# Residue replacements in a nanobody against a DUF3791 domain-containing protein

The target is a bacterial DUF3791 domain-containing protein.

Target sequence: MVKKLKLPEGEGGMTKTDRNILEYIVVCISEFAVRYGMHMKDAYIYLKQYKGIEFLKEFYDVEHTLSFDDVLDDLYAICRKNGGAA

Starting nanobody, numbered sequentially like the target: DVQLQASGGGSVQAGGSLRLSCVASQNLSINTILGWYRQVPGSQRERVALISKKFTNYAGSVEGRFTISRDNAKNSIYLQMNNLKPEDSAVYYCRAILRRSYWGQGTQVTVSS

The predicted pose of the binder on its target:
Amino acid sequence: MVKKLKLPEGEGGMTKTDRNILEYIVVCISEFAVRYGMHMKDAYIYLKQYKGIEFLKEFYDVEHTLSFDDVLDDLYAICRKNGGAA
Amino acid sequence: DVQLQASGGGSVQAGGSLRLSCVASQNLSINTILGWYRQVPGSQRERVALISKKFTNYAGSVEGRFTISRDNAKNSIYLQMNNLKPEDSAVYYCRAILRRSYWGQGTQVTVSS
């Protein structure tokens, strides 16, 4: 099988659902960065360190149905509970 | 199919406490998200509190006043509601999120001023 640069999900790679979750996470990082006045890289590092990314993966079925204001409030609260600073 | 039975609702004065219980008809996977929603007539169900293997998640309006907990041995979740306010009056539904969502039939909470 010849592997191309833009293959869709392979049998050992990401599913469509996994791709949807990753795309959602990227948007959430961007929205978090905007709300809290951070560079994207810093928002990613913060959210990853304080379990924000893990929360989004686990709660995807709930969070993607909410407004971004609600999602960002959830991310702020989860990160604070896990050691994050304002 | 999973059946959920909610109980523990009632009437209480503002500032009071109630504890809701929800029991599932069968053992639930540790990966199941469980929780509570509430609804007043004419509105959509709103999230109150959810619990998963790793996280608890609360609506901002109840943070610090409500506590969700899970007892896997009893296939049950609980909602401890402290410092209740009249705006907390609603029908409270438990929810289990597996491959699909399952809902309890609801229990009424009425908080009088």
């Amino acid at each position: 099988m010849v592997k191309k640069l833009k293959l869709p999900e392979g049998e050992g790679g990401m599913t469509k659902t996994d791709r949807n979750i990753l795309e959602y996470i990227v948007v959430c990082i961007s929205e978090f960065a905007v709300r809290y006045g951070m560079h994207m890289k810093d928002a990613y590092i913060y959210l990853k360190q304080y379990k924000g990314i893990e929360f989004l993966k686990e709660f995807y079925d709930v969070e993607h149905t909410l407004s971004f204001d609600d999602v960002l409030d959830d991310l702020y609260a989860i990160c604070r509970k896990n050691g994050g600073a304002a | 199919d999973v059946q959920l039975q909610a109980s523990g609702g009632g009437s209480v004065q503002a500032g009071g406490s109630l504890r809701l219980s929800c029991v599932a008809s069968q053992n639930l996977s540790i990966n199941t998200i469980l929780g509570w929603y509430r609804q007043v007539p004419g509105s959509q169900r709103e999230r109150v509190a959810l619990i998963s293997k790793k996280f608890t998640n609360y609506a901002g309006s109840v943070e610090g006043r409500f506590t969700i907990s899970r007892d896997n041995a009893k296939n049950s979740i609980y909602l401890q509601m402290n410092n209740l306010k009249p705006e907390d009056s609603a029908v409270y539904y438990c929810r289990a999120i597996l491959r699909r969502s399952y809902w309890g039939q609801g229990t009424q909470v009425t908080v009088s001023s």

All structures and outcomes here are computed predictions, and none has been confirmed by experiment.

## Round 1: K54R+F55R+I97F

Q: What do two arginines in CDR2 and a phenylalanine in CDR3 do?

A: K54R+F55R+I97F is predicted to bind much more weakly. In the starting design, which remains the baseline, binder K54 forms a salt bridge with target E54, and binder F55 nestles against target K51, E54, F55, E58, F59 and I78. Binder I97 only grazes the target. The variant cannot be placed reliably, and no single replacement can be blamed.

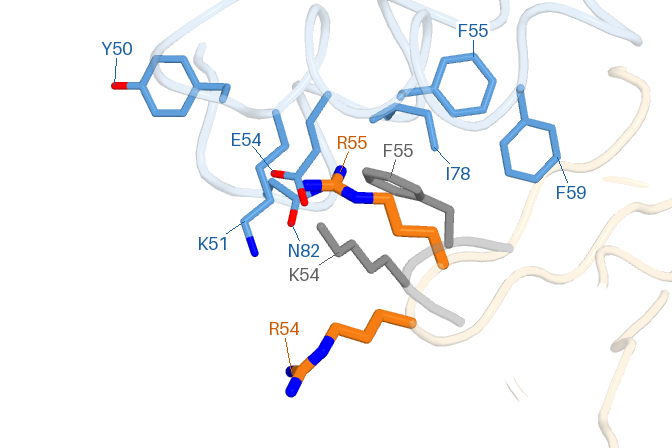
F55R and K54R overlaid on the earlier pose, with old side chains gray, new ones orange, and target residues including E54, F55 and I78 blue. These views use one predicted model apiece and draw its polar contacts as dashes; the description keeps to bonds found in a majority of the models.

## Round 2: N57Y

Q: How does tyrosine compare with asparagine at CDR2 position 57?

A: N57Y is predicted to bind more tightly and becomes the baseline. The asparagine touches target F55 and F59 and hydrogen-bonds to D74, whereas the tyrosine simply rests against D74. These contacts do not readily explain the gain.

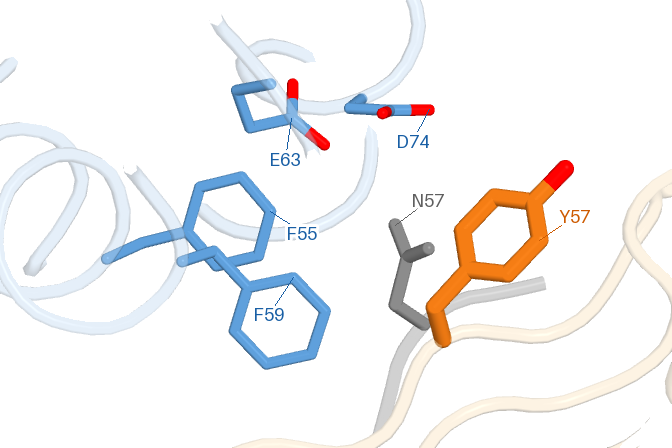
N57Y with target F55, F59, E63 and D74.

## Round 3: I33V+K54R+F55Y

Q: What follows from three conservative replacements across CDR1 and CDR2?

A: Predicted binding is much weaker with I33V+K54R+F55Y, and no dependable pose emerges. Valine shortens binder I33, which lies against target F59 and V62, while tyrosine adds a hydroxyl to the closely surrounded binder F55. Their effects cannot be separated from that of K54R.

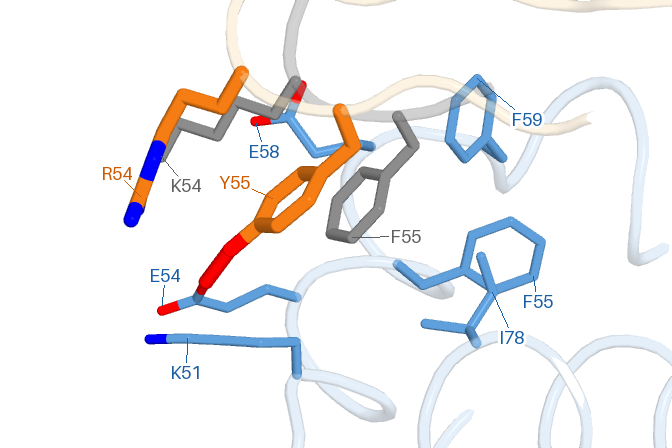
F55Y and K54R with target E54, F55, E58 and F59.

## Round 4: K54R

Q: What does K54R do alone?

A: It is predicted to bind much more weakly, with no reliable placement. In the baseline, binder K54 pairs with target E54, lies along E54 and E58, and makes a backbone hydrogen bond to E58. Arginine keeps the charge, so its longer reach or broader tip probably fits poorly. This replacement could account for rounds 1 and 3.

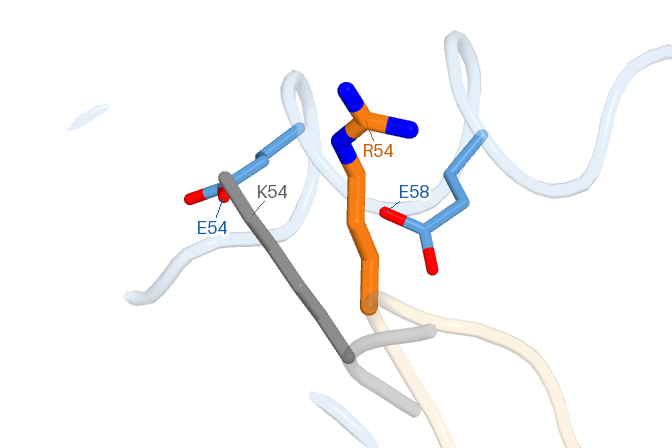
K54R overlaid on the earlier pose, with target E54 and E58.

## Round 5: I33K+K54R+Y58E

Q: What if K54R comes with new charges in CDR1 and CDR2?

A: I33K+K54R+Y58E is expected to bind much more weakly. Charges replace binder I33, a hydrophobic contact, and binder Y58, which just brushes target K81. The pose is uncertain, and K54R may mask whatever the other two do.

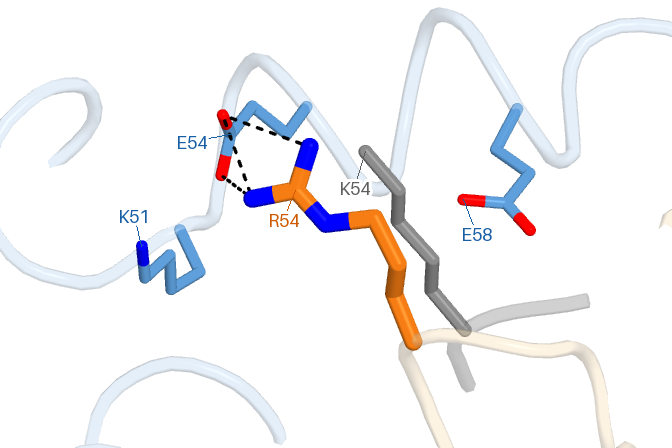
K54R with target K51, E54 and E58.

## Round 6: L34F+K54R+Y58E

Q: And if the CDR1 replacement is L34F instead?

A: L34F+K54R+Y58E also gives much weaker predicted binding and no trustworthy pose. Binder L34 has no lasting contact with the target, and K54R is again the likely cause.

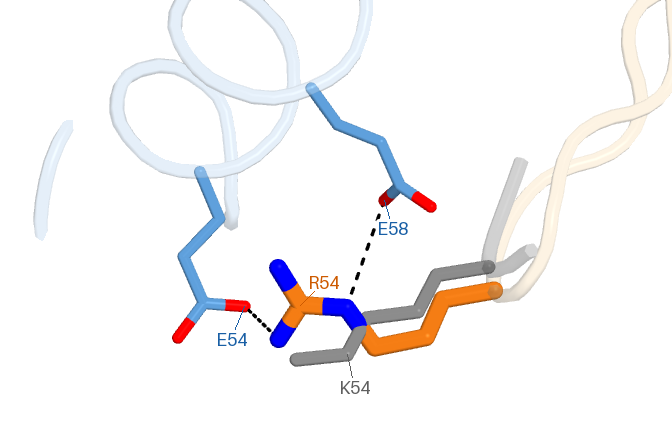
K54R with target E54 and E58.

## Round 7: I33K

Q: How does lysine at CDR1 position 33 fare by itself?

A: I33K is predicted to bind much more weakly. The lysine keeps contact with target F59, gives up V62, and gains a salt bridge to D61 and a hydrogen bond to the E58 backbone. Meanwhile, binder K53 and K54 lose their backbone hydrogen bonds to target E58. In this setting, the new polar contacts apparently do not repay the losses.

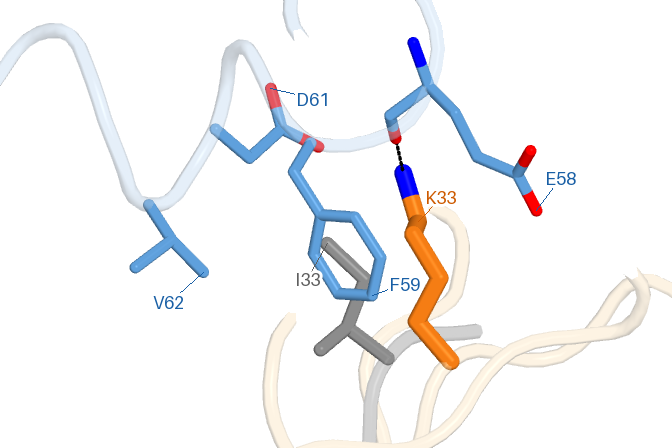
I33K with target E58, F59, D61 and V62.

## Round 8: K53R+F55Y+Y57N

Q: What happens when two conservative CDR2 replacements accompany a return to N57?

A: The prediction for K53R+F55Y+Y57N is much weaker binding, without a credible pose. Undoing round 2 probably contributes, and the added hydroxyl at binder position 55 may be hard to bury, but neither effect is isolated here.

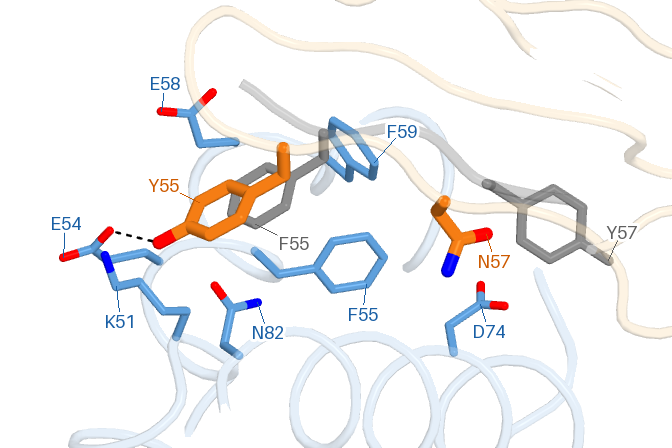
F55Y and Y57N with target F55, E58, F59 and D74.

## Round 9: K53Y

Q: What does an aromatic ring do at CDR2 position 53?

A: K53Y is predicted to bind more weakly. Both residues hydrogen-bond to target E58 through their backbone, so the contacts leave the drop unexplained. Losing a positive charge near an acidic surface is one possibility.

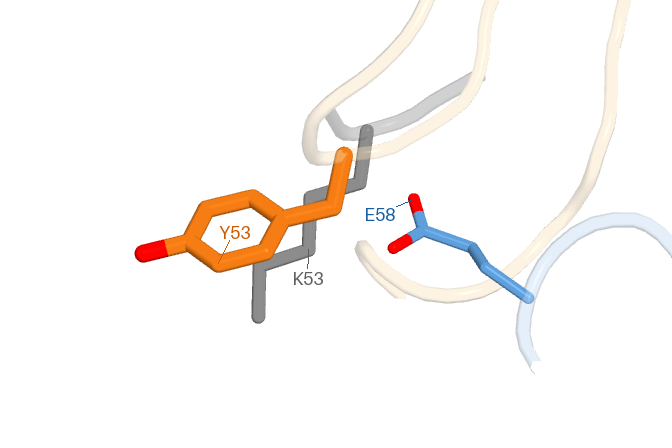
K53Y with target E58.

## Round 10: S52R

Q: What if the small serine at CDR2 position 52 becomes arginine?

A: Modelled binding weakens with S52R. The serine hydrogen-bonds to target E58, while the arginine forms a salt bridge with it and bonds to its backbone. Some packing is gained elsewhere, but binder K54 loses its salt bridge and packing with target E54, and binder K53 loses its backbone bond. The larger residue seems to displace its neighbours.

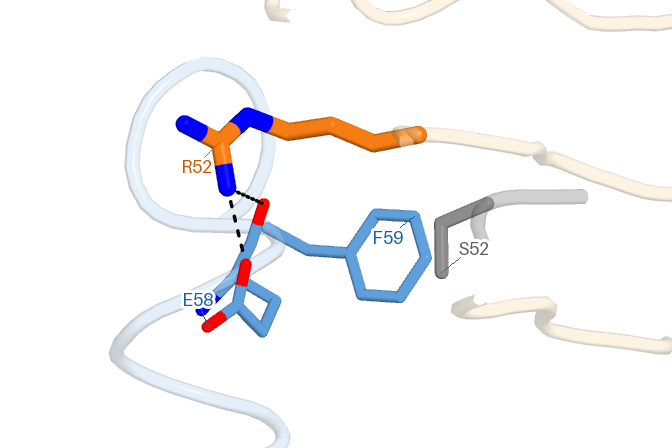
S52R with target E58 and F59.

## Round 11: T56W

Q: How does a bulky tryptophan fare at CDR2 position 56?

A: T56W is expected to bind more weakly, so the N57Y design remains the baseline. Threonine skims target I78 and K81, and tryptophan skims only I78. The extra bulk finds no substantial packing.

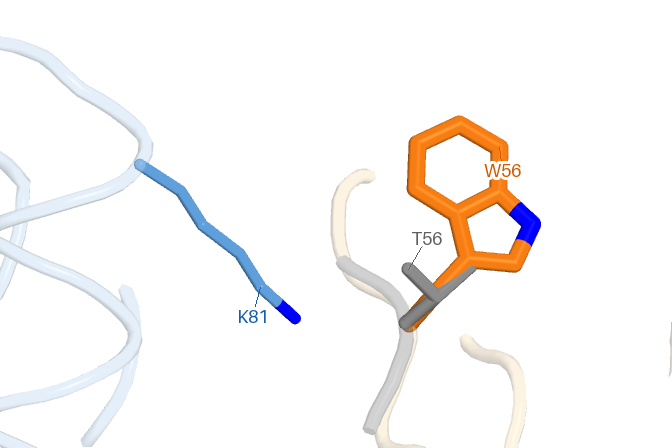
T56W with target K81.

## Round 12: I33K+L34F+Y57V

Q: What do two CDR1 replacements do alongside valine at CDR2 position 57?

A: I33K+L34F+Y57V is predicted to bind more tightly, and all three enter the baseline. Binder V57 fits against target F55, D74 and I78, where tyrosine meets only D74, and binder T56 gains hydrogen bonds to target K81. Binder K33 lies against target E58 and F59 and bonds to the E58 backbone, while binder F34 makes no persistent contact.

As in round 7, binder K53 and K54 lose their backbone bonds, and binder S52 also loses packing with target E58. The gains at positions 56 and 57 may outweigh this, though no one replacement can be credited.

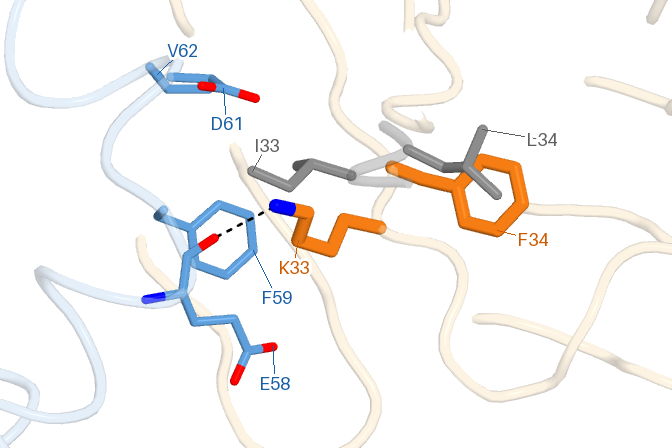
I33K and L34F with target E58, F59, D61 and V62.

## Round 13: K33R+K53R+K54G

Q: What comes of turning three CDR lysines into two arginines and a glycine?

A: K33R+K53R+K54G is predicted to bind much more weakly. Binder R33 adds a salt bridge to target D61, and binder R53 hardly reaches target E58. Glycine removes both the packing and the salt bridge with target E54, a plausible but unisolated cause.

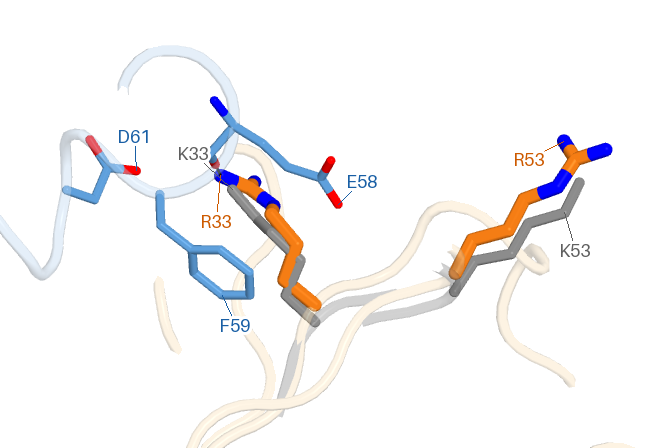
K33R and K53R with target E58, F59 and D61.

## Round 14: Y58E

Q: What does glutamate at CDR2 position 58 do on its own?

A: Y58E tightens predicted binding and joins the baseline. The tyrosine only grazes target D74 and K81, whereas the glutamate forms a salt bridge with K81. That pairing appears to outweigh lost packing between binder K54 and target E54, and between binder F55 and target F59. In rounds 5 and 6, K54R may have hidden any benefit.

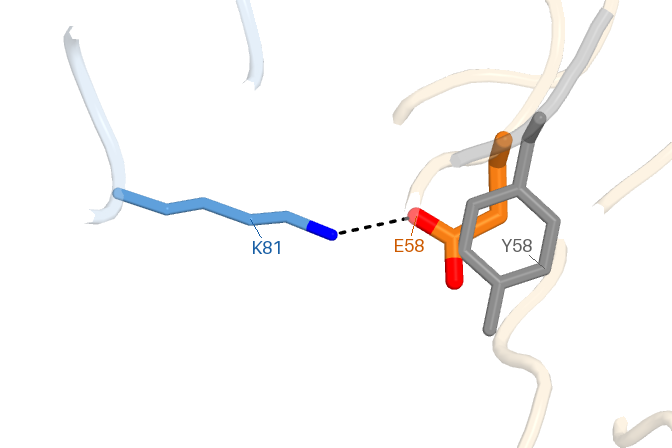
Y58E with target K81.

## Round 15: I51Y+S52L+K53S

Q: What is the effect of replacing three consecutive CDR2 residues?

A: Much weaker binding is predicted for I51Y+S52L+K53S, which has no reliable pose. Binder I51 and K53 have little or no target contact, but binder S52 hydrogen-bonds to target E58, which a leucine side chain cannot do. That loss or the added bulk may be responsible.

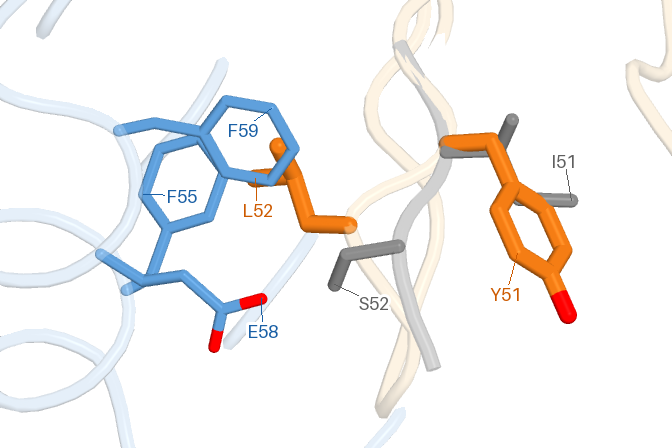
S52L and I51Y overlaid on the earlier pose, with target F55, E58 and F59.

## Round 16: F55D

Q: How does aspartate compare with phenylalanine at CDR2 position 55?

A: F55D is predicted to bind much more weakly and cannot be placed with confidence. The ring sits among target K51, E54, F55, E58 and I78. Aspartate probably forfeits this packing while bringing a negative charge close to two glutamates.

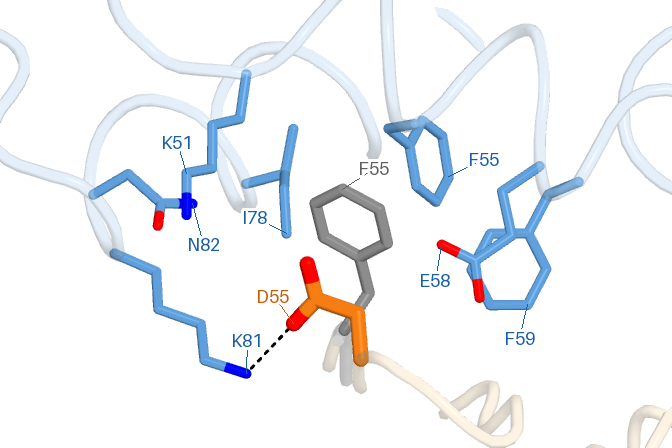
F55D with target K51, F55, E58 and I78.

## The resulting design

The best design comes from round 14 and carries I33K+L34F+N57V+Y58E relative to the start. It is predicted to bind much more tightly than the starting nanobody, with a confidently modelled interface.

Final sequence: DVQLQASGGGSVQAGGSLRLSCVASQNLSINTKFGWYRQVPGSQRERVALISKKFTVEAGSVEGRFTISRDNAKNSIYLQMNNLKPEDSAVYYCRAILRRSYWGQGTQVTVSS

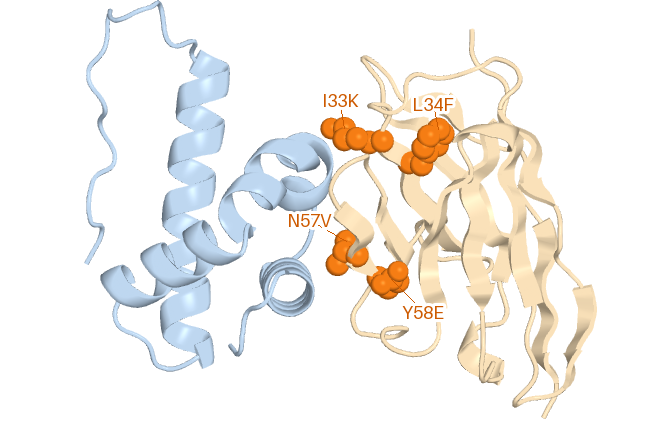
The whole final complex, with the target pale blue, the binder pale orange, and side chains that differ from the start as orange spheres.

## What this target wants from a binder

The predictions favor an interface carried mainly by CDR2. On the binder, they favor phenylalanine at 55 for packing, lysine at 54 to pair with target E54, and a small hydrogen-bonding serine at 52 for target E58. Binder T56 and E58 engage target K81, with the compact V57 against target F55, D74 and I78.

Binder L50 covers target F59 and V62, and framework R47 pairs with target D74, though neither is varied. Lysine at binder position 33 is favored only in the company of L34F and Y57V.

The predictions disfavor arginine at binder positions 52 and 54, aspartate at 55, tyrosine at 53 and tryptophan at 56. They also argue against adding a salt bridge at the expense of the one to target E54.